Side-chain swaps in a nanobody designed against MntR

The nanobody covered a largely helical surface of the transcriptional regulator MntR, where charged side chains lie among small hydrophobic patches. Every structure and outcome described here was computed, and nothing said about binding was measured.

Target sequence: MDRLGQSLEDYLEAIYLISKERKVVRITEIADRLGVKKPSVVAAVKKLKDLGLVEQERYGYIELTDEGKVVAHEIYSRHLTLFRFFRDVLGVDARVANQDACMMEHYLSEETLTKLKRFVERLLEGGE

Starting nanobody: QVQLQESGGGLVQAGGSLRLSCAASGRTLSIFAMGWFRQAPGTEREFVAAIIVSDGITYYADSVKGRFTISIDKAKNTVYLQMNSLKPEDTAVYYCAALSLSPKYTLFSYWGQGTQVTVSS

Predicted complex (target, then binder):
Amino acid sequence: MDRLGQSLEDYLEAIYLISKERKVVRITEIADRLGVKKPSVVAAVKKLKDLGLVEQERYGYIELTDEGKVVAHEIYSRHLTLFRFFRDVLGVDARVANQDACMMEHYLSEETLTKLKRFVERLLEGGE
Amino acid sequence: QVQLQESGGGLVQAGGSLRLSCAASGRTLSIFAMGWFRQAPGTEREFVAAIIVSDGITYYADSVKGRFTISIDKAKNTVYLQMNSLKPEDTAVYYCAALSLSPKYTLFSYWGQGTQVTVSS
């Protein structure tokens, strides 16, 4: 029943998104993006390191490993599917659609997400 | 369960080429990526290459970029690793891997038995 807290995938997604914008990823940037305290970020990063998904170089900067990039890509792809469904199919305002996608991506089964992705792709590609 | 079967390993001279294949069978629901890892004697297993099933985006370790190419044949549920310009440092057991991510984001890895690649100087 603890799927509602900050999960490791939220940290990994945050690292992924920051790394697309910045040359380096810092603990403070992750904390700010997720609205959590630095000690929580340190603990999550240690867990991600143990899983082989991130590295922390000598100065404390965080980098995705190659495997970490693969996993982060999939997590973000799930977010994007929900976002496109809410915004582009249902017409939800972009800010609300993003917030709802963030909130819901942890609850849907893989079967539902897979079928939703196909549905959204058919509608948006076939609706030309 | 997902079963992965590698083939294509062997002995090759430095500068040569090999093509590895990995056929996936069984229940492949929720597999989002397939790829290759390798392990040389006395070292930790290292990432080589991966491909995202849905969009075909590829990732490569720096040590193999420009020499190795990963591809997938979705109709055959088969991933390939084309290895060119092989070096003795590429000598390792190569493992096919498939990745699945549950709704609770539990990462599951499925592994083949491995195929030996030996590059002689």
């Amino acid at each position: 029943m603890d799927r509602l807290g900050q999960s490791l995938e939220d940290y990994l997604e945050a690292i992924y998104l920051i790394s697309k914008e910045r040359k380096v990823v810092r603990i403070t940037e992750i904390a700010d993006r997720l609205g959590v305290k630095k000690p929580s970020v340190v603990a999550a990063v240690k867990k991600l390191k143990d899983l082989g998904l991130v590295e922390q170089e000598r100065y404390g900067y965080i980098e995705l490993t190659d495997e970490g990039k693969v996993v982060a890509h999939e997590i973000y792809s799930r977010h994007l599917t929900l976002f496109r469904f809410f915004r582009d199919v249902l017409g939800v305002d972009a800010r609300v659609a993003n917030q709802d996608a963030c909130m819901m991506e942890h609850y849907l089964s893989e079967e539902t997400l897979t079928k939703l992705k196909r549905f959204v792709e058919r509608l948006l590609e076939g609706g030309e | 369960q997902v079963q992965l079967q590698e083939s294509g390993g062997g002995l090759v001279q430095a500068g040569g080429s090999l093509r590895l294949s990995c056929a996936a069978s069984g229940r492949t629901l929720s597999i989002f990526a397939m790829g290759w890892f390798r392990q040389a004697p006395g070292t930790e297993r290292e990432f080589v290459a991966a491909i995202i099933v849905s969009d075909g985006i590829t990732y490569y370790a720096d040590s193999v970029k420009g020499r190795f190419t990963i591809s997938i044949d979705k109709a055959k549920n088969t991933v390939y690793l084309q290895m060119n310009s092989l070096k003795p440092e590429d000598t390792a057991v190569y493992y096919c891997a498939a990745l699945s991510l549950s709704p609770k984001y539990t990462l599951f890895s499925y592994w083949g038995q491995g195929t030996q690649v030996t590059v002689s100087s």

Residues are numbered sequentially along each chain, without an antibody numbering scheme. In the starting model, the binder's F32 (CDR1), I52 and Y59 (CDR2) gathered around target V70, while CDR3 reached target R78. Each variant was built on and compared with the current lead, initially this design.

L99D, in CDR3, was inferior by the score. The binder's leucine had only grazed target E67 and V70, yet the aspartate variant could not be placed reliably. A carboxylate may be poorly suited to a site between a glutamate and a valine.

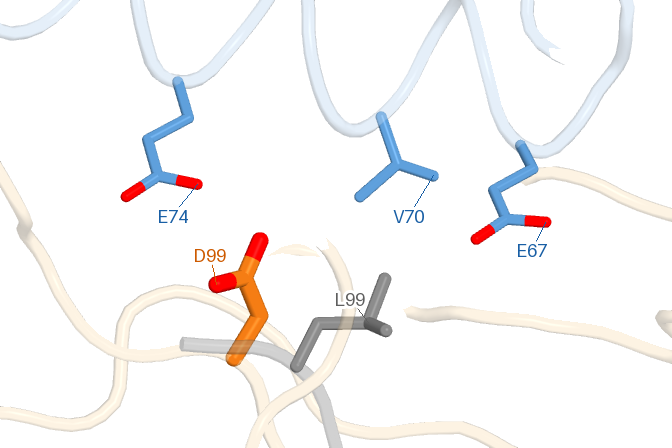
L99D near target E67, V70 and E74, with the old side chain gray, the new one orange and target residues blue. These views use one predicted model apiece and draw its polar contacts as dashes; the discussion ignores those that don't recur across predictions.

S100A, also in CDR3, left the score essentially unchanged and was not kept. Neither serine nor alanine touched the target consistently, so the hydroxyl seemed dispensable in this pose. Binder framework residue F37 gained contact with target E67, to no evident benefit.

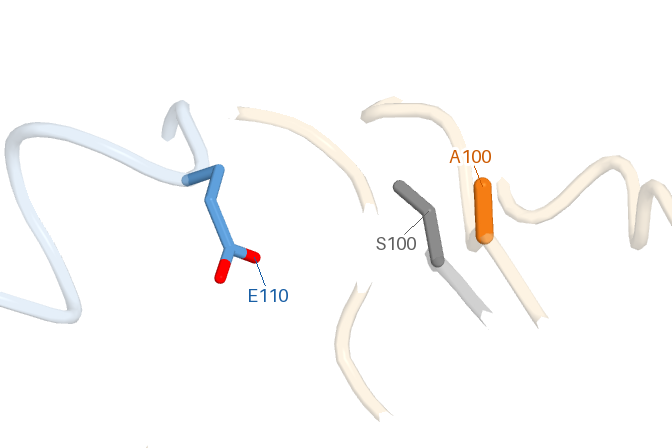
S100A beside target E110.

D55H+L101Q was far less likely to bind, by the model. The binder's D55 (CDR2) had hydrogen-bonded to target H73, and its L101 (CDR3) had rested against target R78 while bonding to it through the backbone. No dependable pose remained, and either swap could have been responsible.

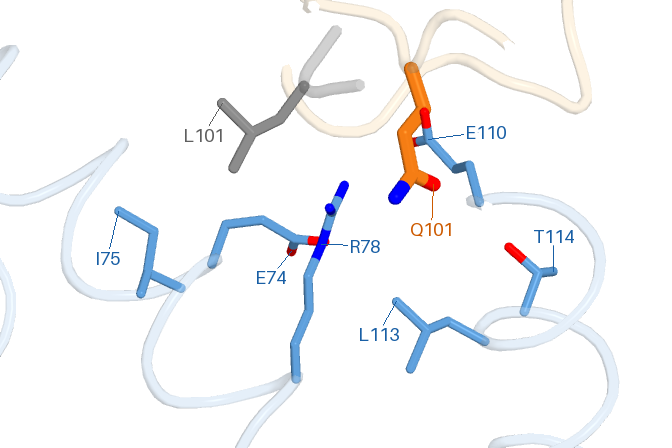
L101Q overlaid on the lead's pose, near target E74, R78 and L113.

A33V+D55H was also far inferior by the score, with no settled placement. The binder's A33 (CDR1) had lightly touched target V70, where valine might cause crowding. The recurrence of D55H cast suspicion on losing the aspartate's bond to target H73, although that swap was never tested alone.

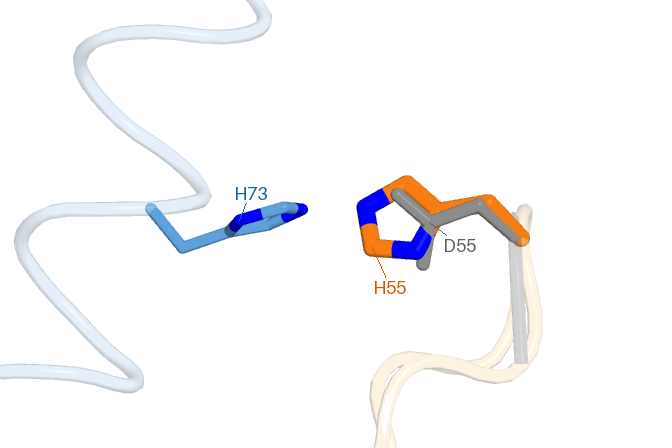
D55H overlaid on the lead's pose, beside target H73.

Y59R made binding much less likely, by the model. The binder's tyrosine had lain against target K69 and V70 and hydrogen-bonded to H73; with arginine, no reliable complex emerged. This single swap suggested that the aromatic ring and its hydroxyl mattered, and a positive charge near target K69 may have added a penalty.

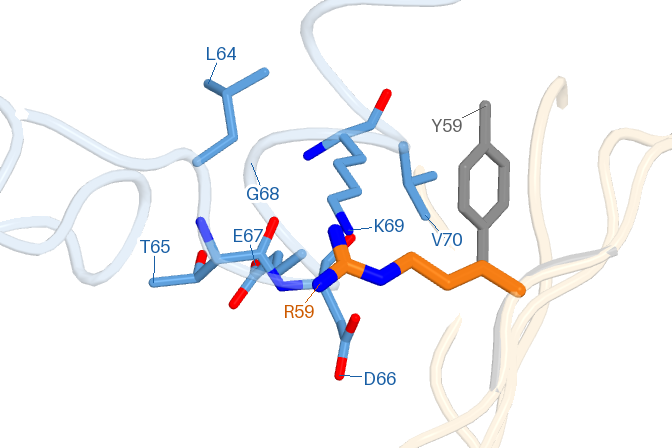
Y59R overlaid on the lead's pose, near target D66, K69 and V70.

P103K+K104Y, in CDR3, scored about level with the current lead and was set aside. The binder's proline had contacted target S109, whereas the lysine leaned on target Y107. Binder position 104 made no consistent contact in either form, so one peripheral contact apparently replaced another.

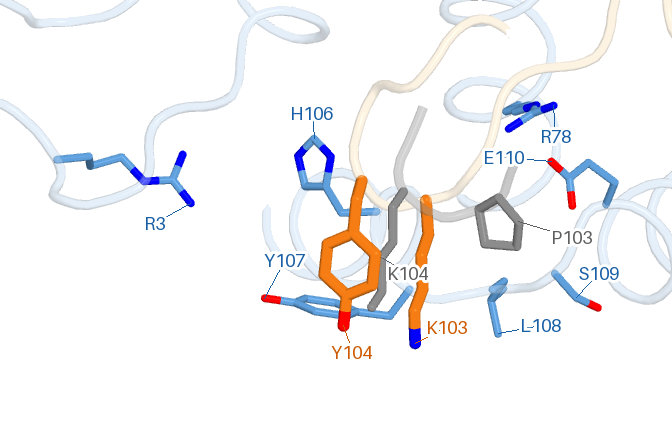
P103K+K104Y near target H106, Y107 and S109.

Y59P+L99R+L101Q was greatly inferior by the score and gave no trustworthy pose. It removed the binder tyrosine that spanned target K69, V70 and H73, put a charge near target V70, and made the residue facing target R78 polar. Their effects could not be separated.

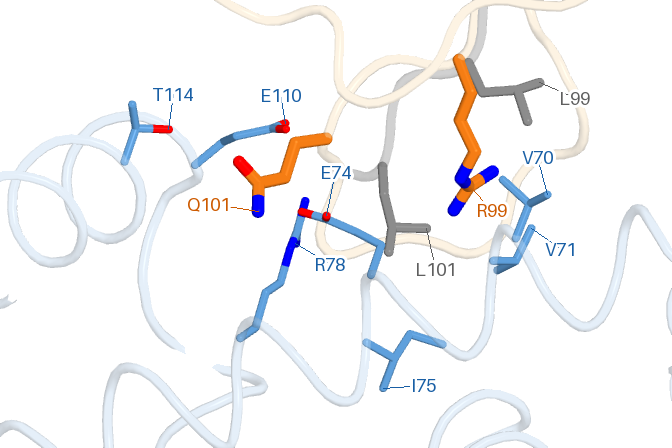
L99R and L101Q overlaid on the lead's pose, near target V70, E74 and R78.

With F32L+D55S, the model judged binding far less likely and found no firm placement. The binder's F32 had covered target V70, V71 and E74, and its D55 had bonded to target H73. Leucine offers less flat surface and serine less reach, so both contacts may have suffered.

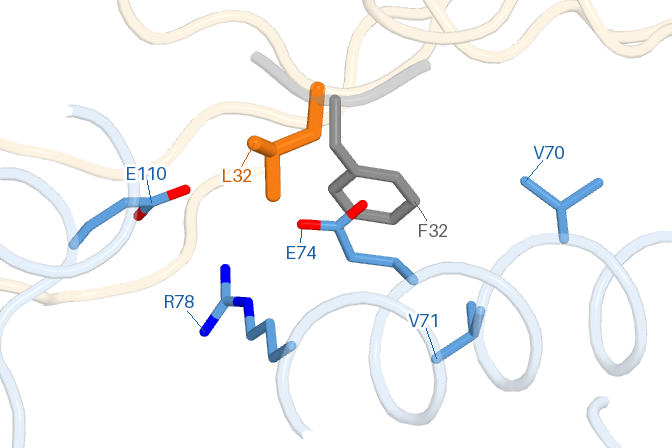
F32L overlaid on the lead's pose, near target V70, V71 and E74.

Y59K+L99I proved far inferior by the score, again without a dependable pose. Isoleucine kept binder position 99 hydrophobic near target E67 and V70, while lysine removed the ring that had covered target K69 and V70. Given the Y59R result, the lost tyrosine was the likelier cause.

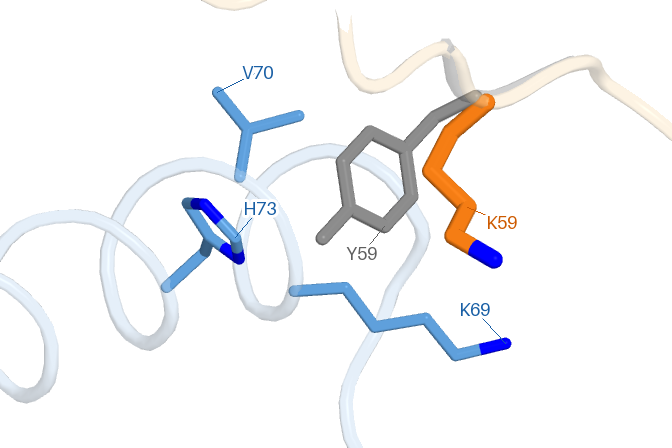
Y59K overlaid on the lead's pose, beside target K69, V70 and H73.

S30K+S54R was much less likely to bind, by the model, and its placement was uncertain. The binder's S30 (CDR1) had brushed target E110, and its S54 (CDR2) had hydrogen-bonded to target K117. Arginine might repel that lysine, though either long side chain could also have lacked room.

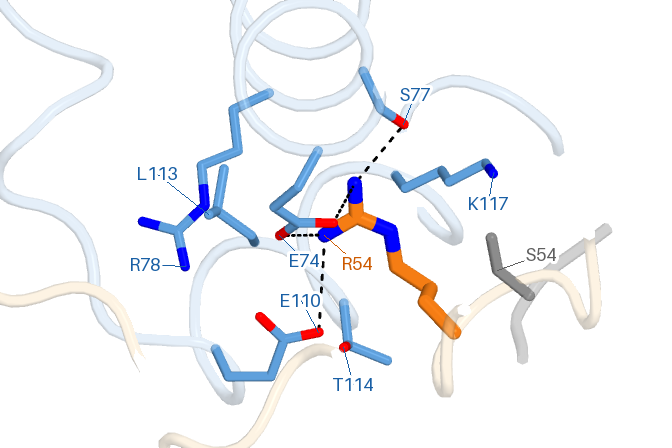
S54R near target E110, T114 and K117.

L101G was superior by the score and became the current lead. The binder's leucine had engaged target R78, whereas glycine only skimmed target E74 and L113, and the pose shifted. The binder's F32 left target V71 and gained H73 and S77, its F37 met target E67, and its I52 lost target V70 and H73. The gain probably came from this repositioning, which a more flexible CDR3 may have allowed.

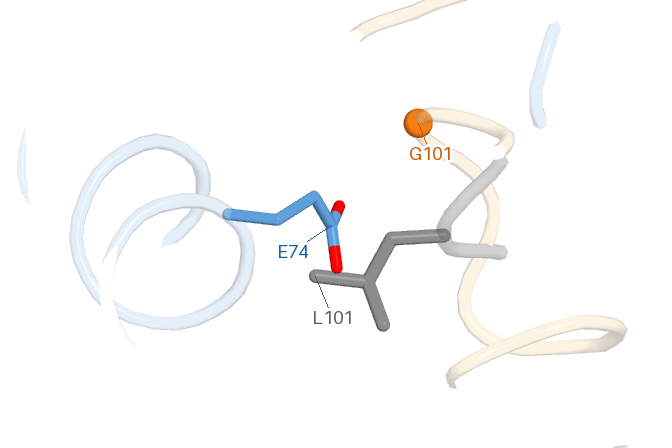
L101G near target E74, with the preceding binder overlaid on the variant's pose.

A50V+K104T, added to that design, was more likely to bind, by the model, and was carried forward. At binder position 50 (CDR2), valine turned a faint touch on target V70 into proper packing. At position 104, lysine had grazed target D2 and R3, and threonine grazed only R3. The added hydrophobic contact was a plausible explanation, but neither swap was isolated.

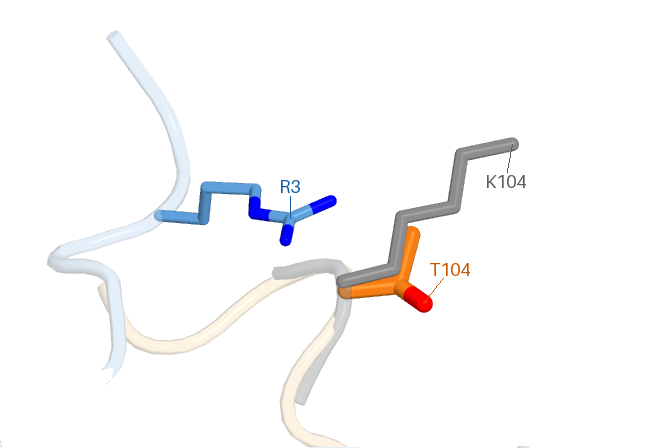
K104T beside target R3.

P103W+T106L, in CDR3, was far inferior by the score. In the shifted pose, the binder's proline nestled among target R78, H106, Y107, L108 and L113, whereas tryptophan made only glancing contacts. Leucine at binder position 106 packed against target E9, replacing threonine's scattered light touches, and the binder's S102 lost its backbone hydrogen bond to target E74. The bulkier pair may have pushed the loop out of place.

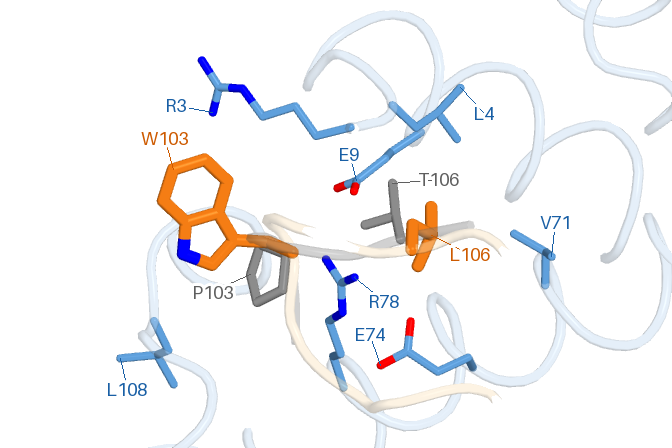
P103W+T106L near target E9, E74, R78 and L108.

L29D+G101F+Y105K was superior by the score and took over as the current lead. Phenylalanine at binder position 101 packed against target E74, S77, R78, L113 and K117, where glycine had offered almost nothing. The binder's D29 (CDR1) only brushed target T114 and R118, and its K105, like the tyrosine before it, barely reached target D2. The contacts pointed to the ring filling space available in the shifted pose, though the two new charges may have contributed.

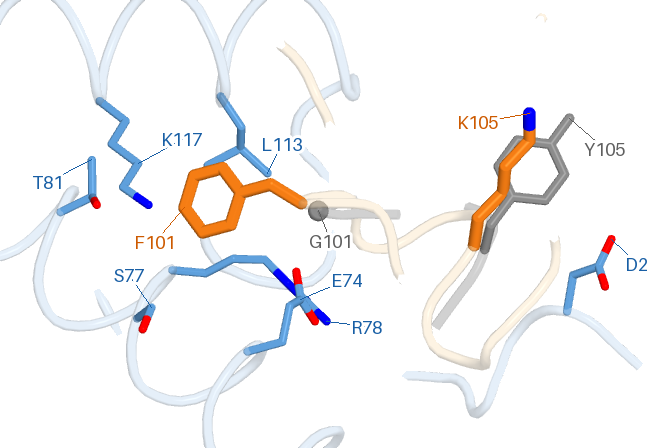
G101F+Y105K near target D2, E74, S77, R78, L113 and K117.

By the model, F32Y+S102L was far less likely to bind. The binder's Y32 kept the phenylalanine's packing and added hydrogen bonds to target H73. Its L102 retained the serine's backbone bond to target E74 and contact with E110, and also reached target R3, R78, S109 and L113. However, the binder's Y59 lost its bond to target H73, and framework residue F47 lost target E67 and V70. The new contacts apparently came at the expense of established ones.

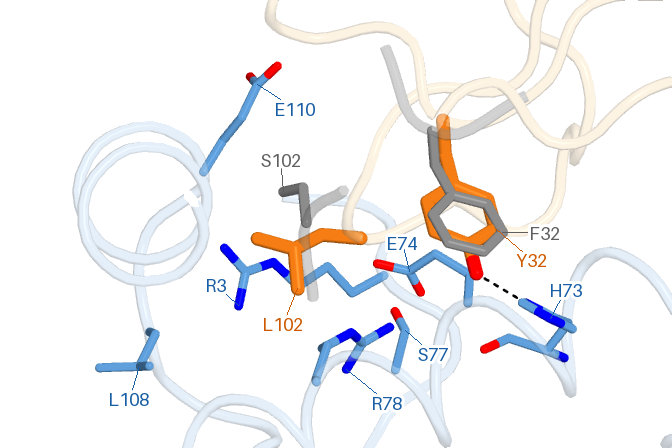
F32Y+S102L near target H73, E74, S77, R78 and E110.

S54G+P103K+K105V was inferior by the score. Glycine gave up the binder's faint contact with target K117, and lysine packed against target Y107, L108 and S109 but lost the proline's hold on R78, H106 and L113. Valine reached target L8 and E9, and the binder's S102 and T104 gained backbone bonds to target R78 and E9, respectively. Meanwhile, the binder's F101 lost target S77, R78 and L113, which may have outweighed those gains.

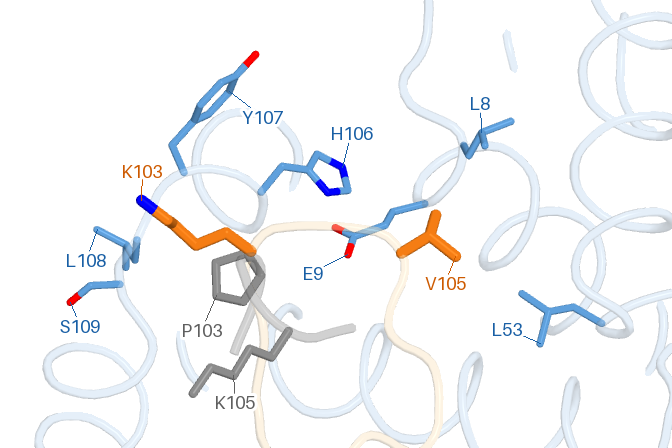
P103K+K105V near target L8, E9, Y107, L108 and S109.

The best design overall therefore carried L29D+A50V+L101F+K104T+Y105K, with position 101 having passed through glycine. It was far superior to the start by the score, and its interface was predicted with confidence.

Final nanobody: QVQLQESGGGLVQAGGSLRLSCAASGRTDSIFAMGWFRQAPGTEREFVAVIIVSDGITYYADSVKGRFTISIDKAKNTVYLQMNSLKPEDTAVYYCAALSFSPTKTLFSYWGQGTQVTVSS

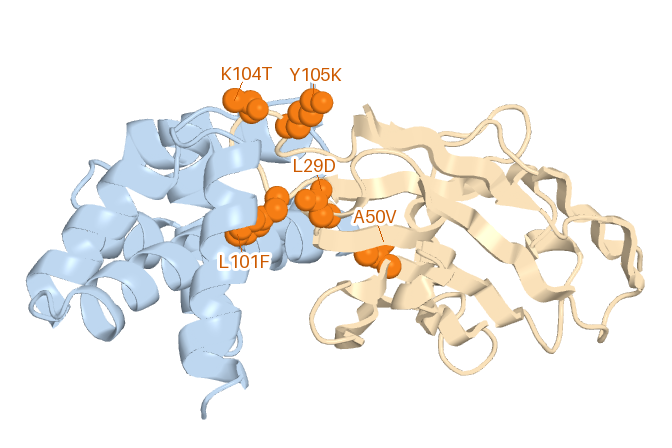
The final complex, with MntR pale blue, the nanobody pale orange and side chains that differ from the start as orange spheres.

For this target, the predictions favored hydrophobic cover around V70, supplied by the binder's F47, V50, Y59, L99 and F108. Tyrosine at 59, which also bonded to target H73, had the most direct support. Farther along that helix, they favored phenylalanine at binder position 32 against target H73, E74 and S77, and at 101 between target R78, L113 and K117. The shifted pose suited a compact proline at binder position 103 and small polar residues at 30, 100 and 102 beside target E110, while the binder's T106 and L107 hydrogen-bonded to the target's N-terminal backbone.

The predictions argued against replacing the binder's Y59 or placing an acid at 99. Less certainly, because the swaps came in combination, they disfavored changing its F32 or D55, long basic residues at 30 and 54, and extra bulk at 102, 103 and 106. Added contacts were not favored where they came with losses around target V70, H73 or R78.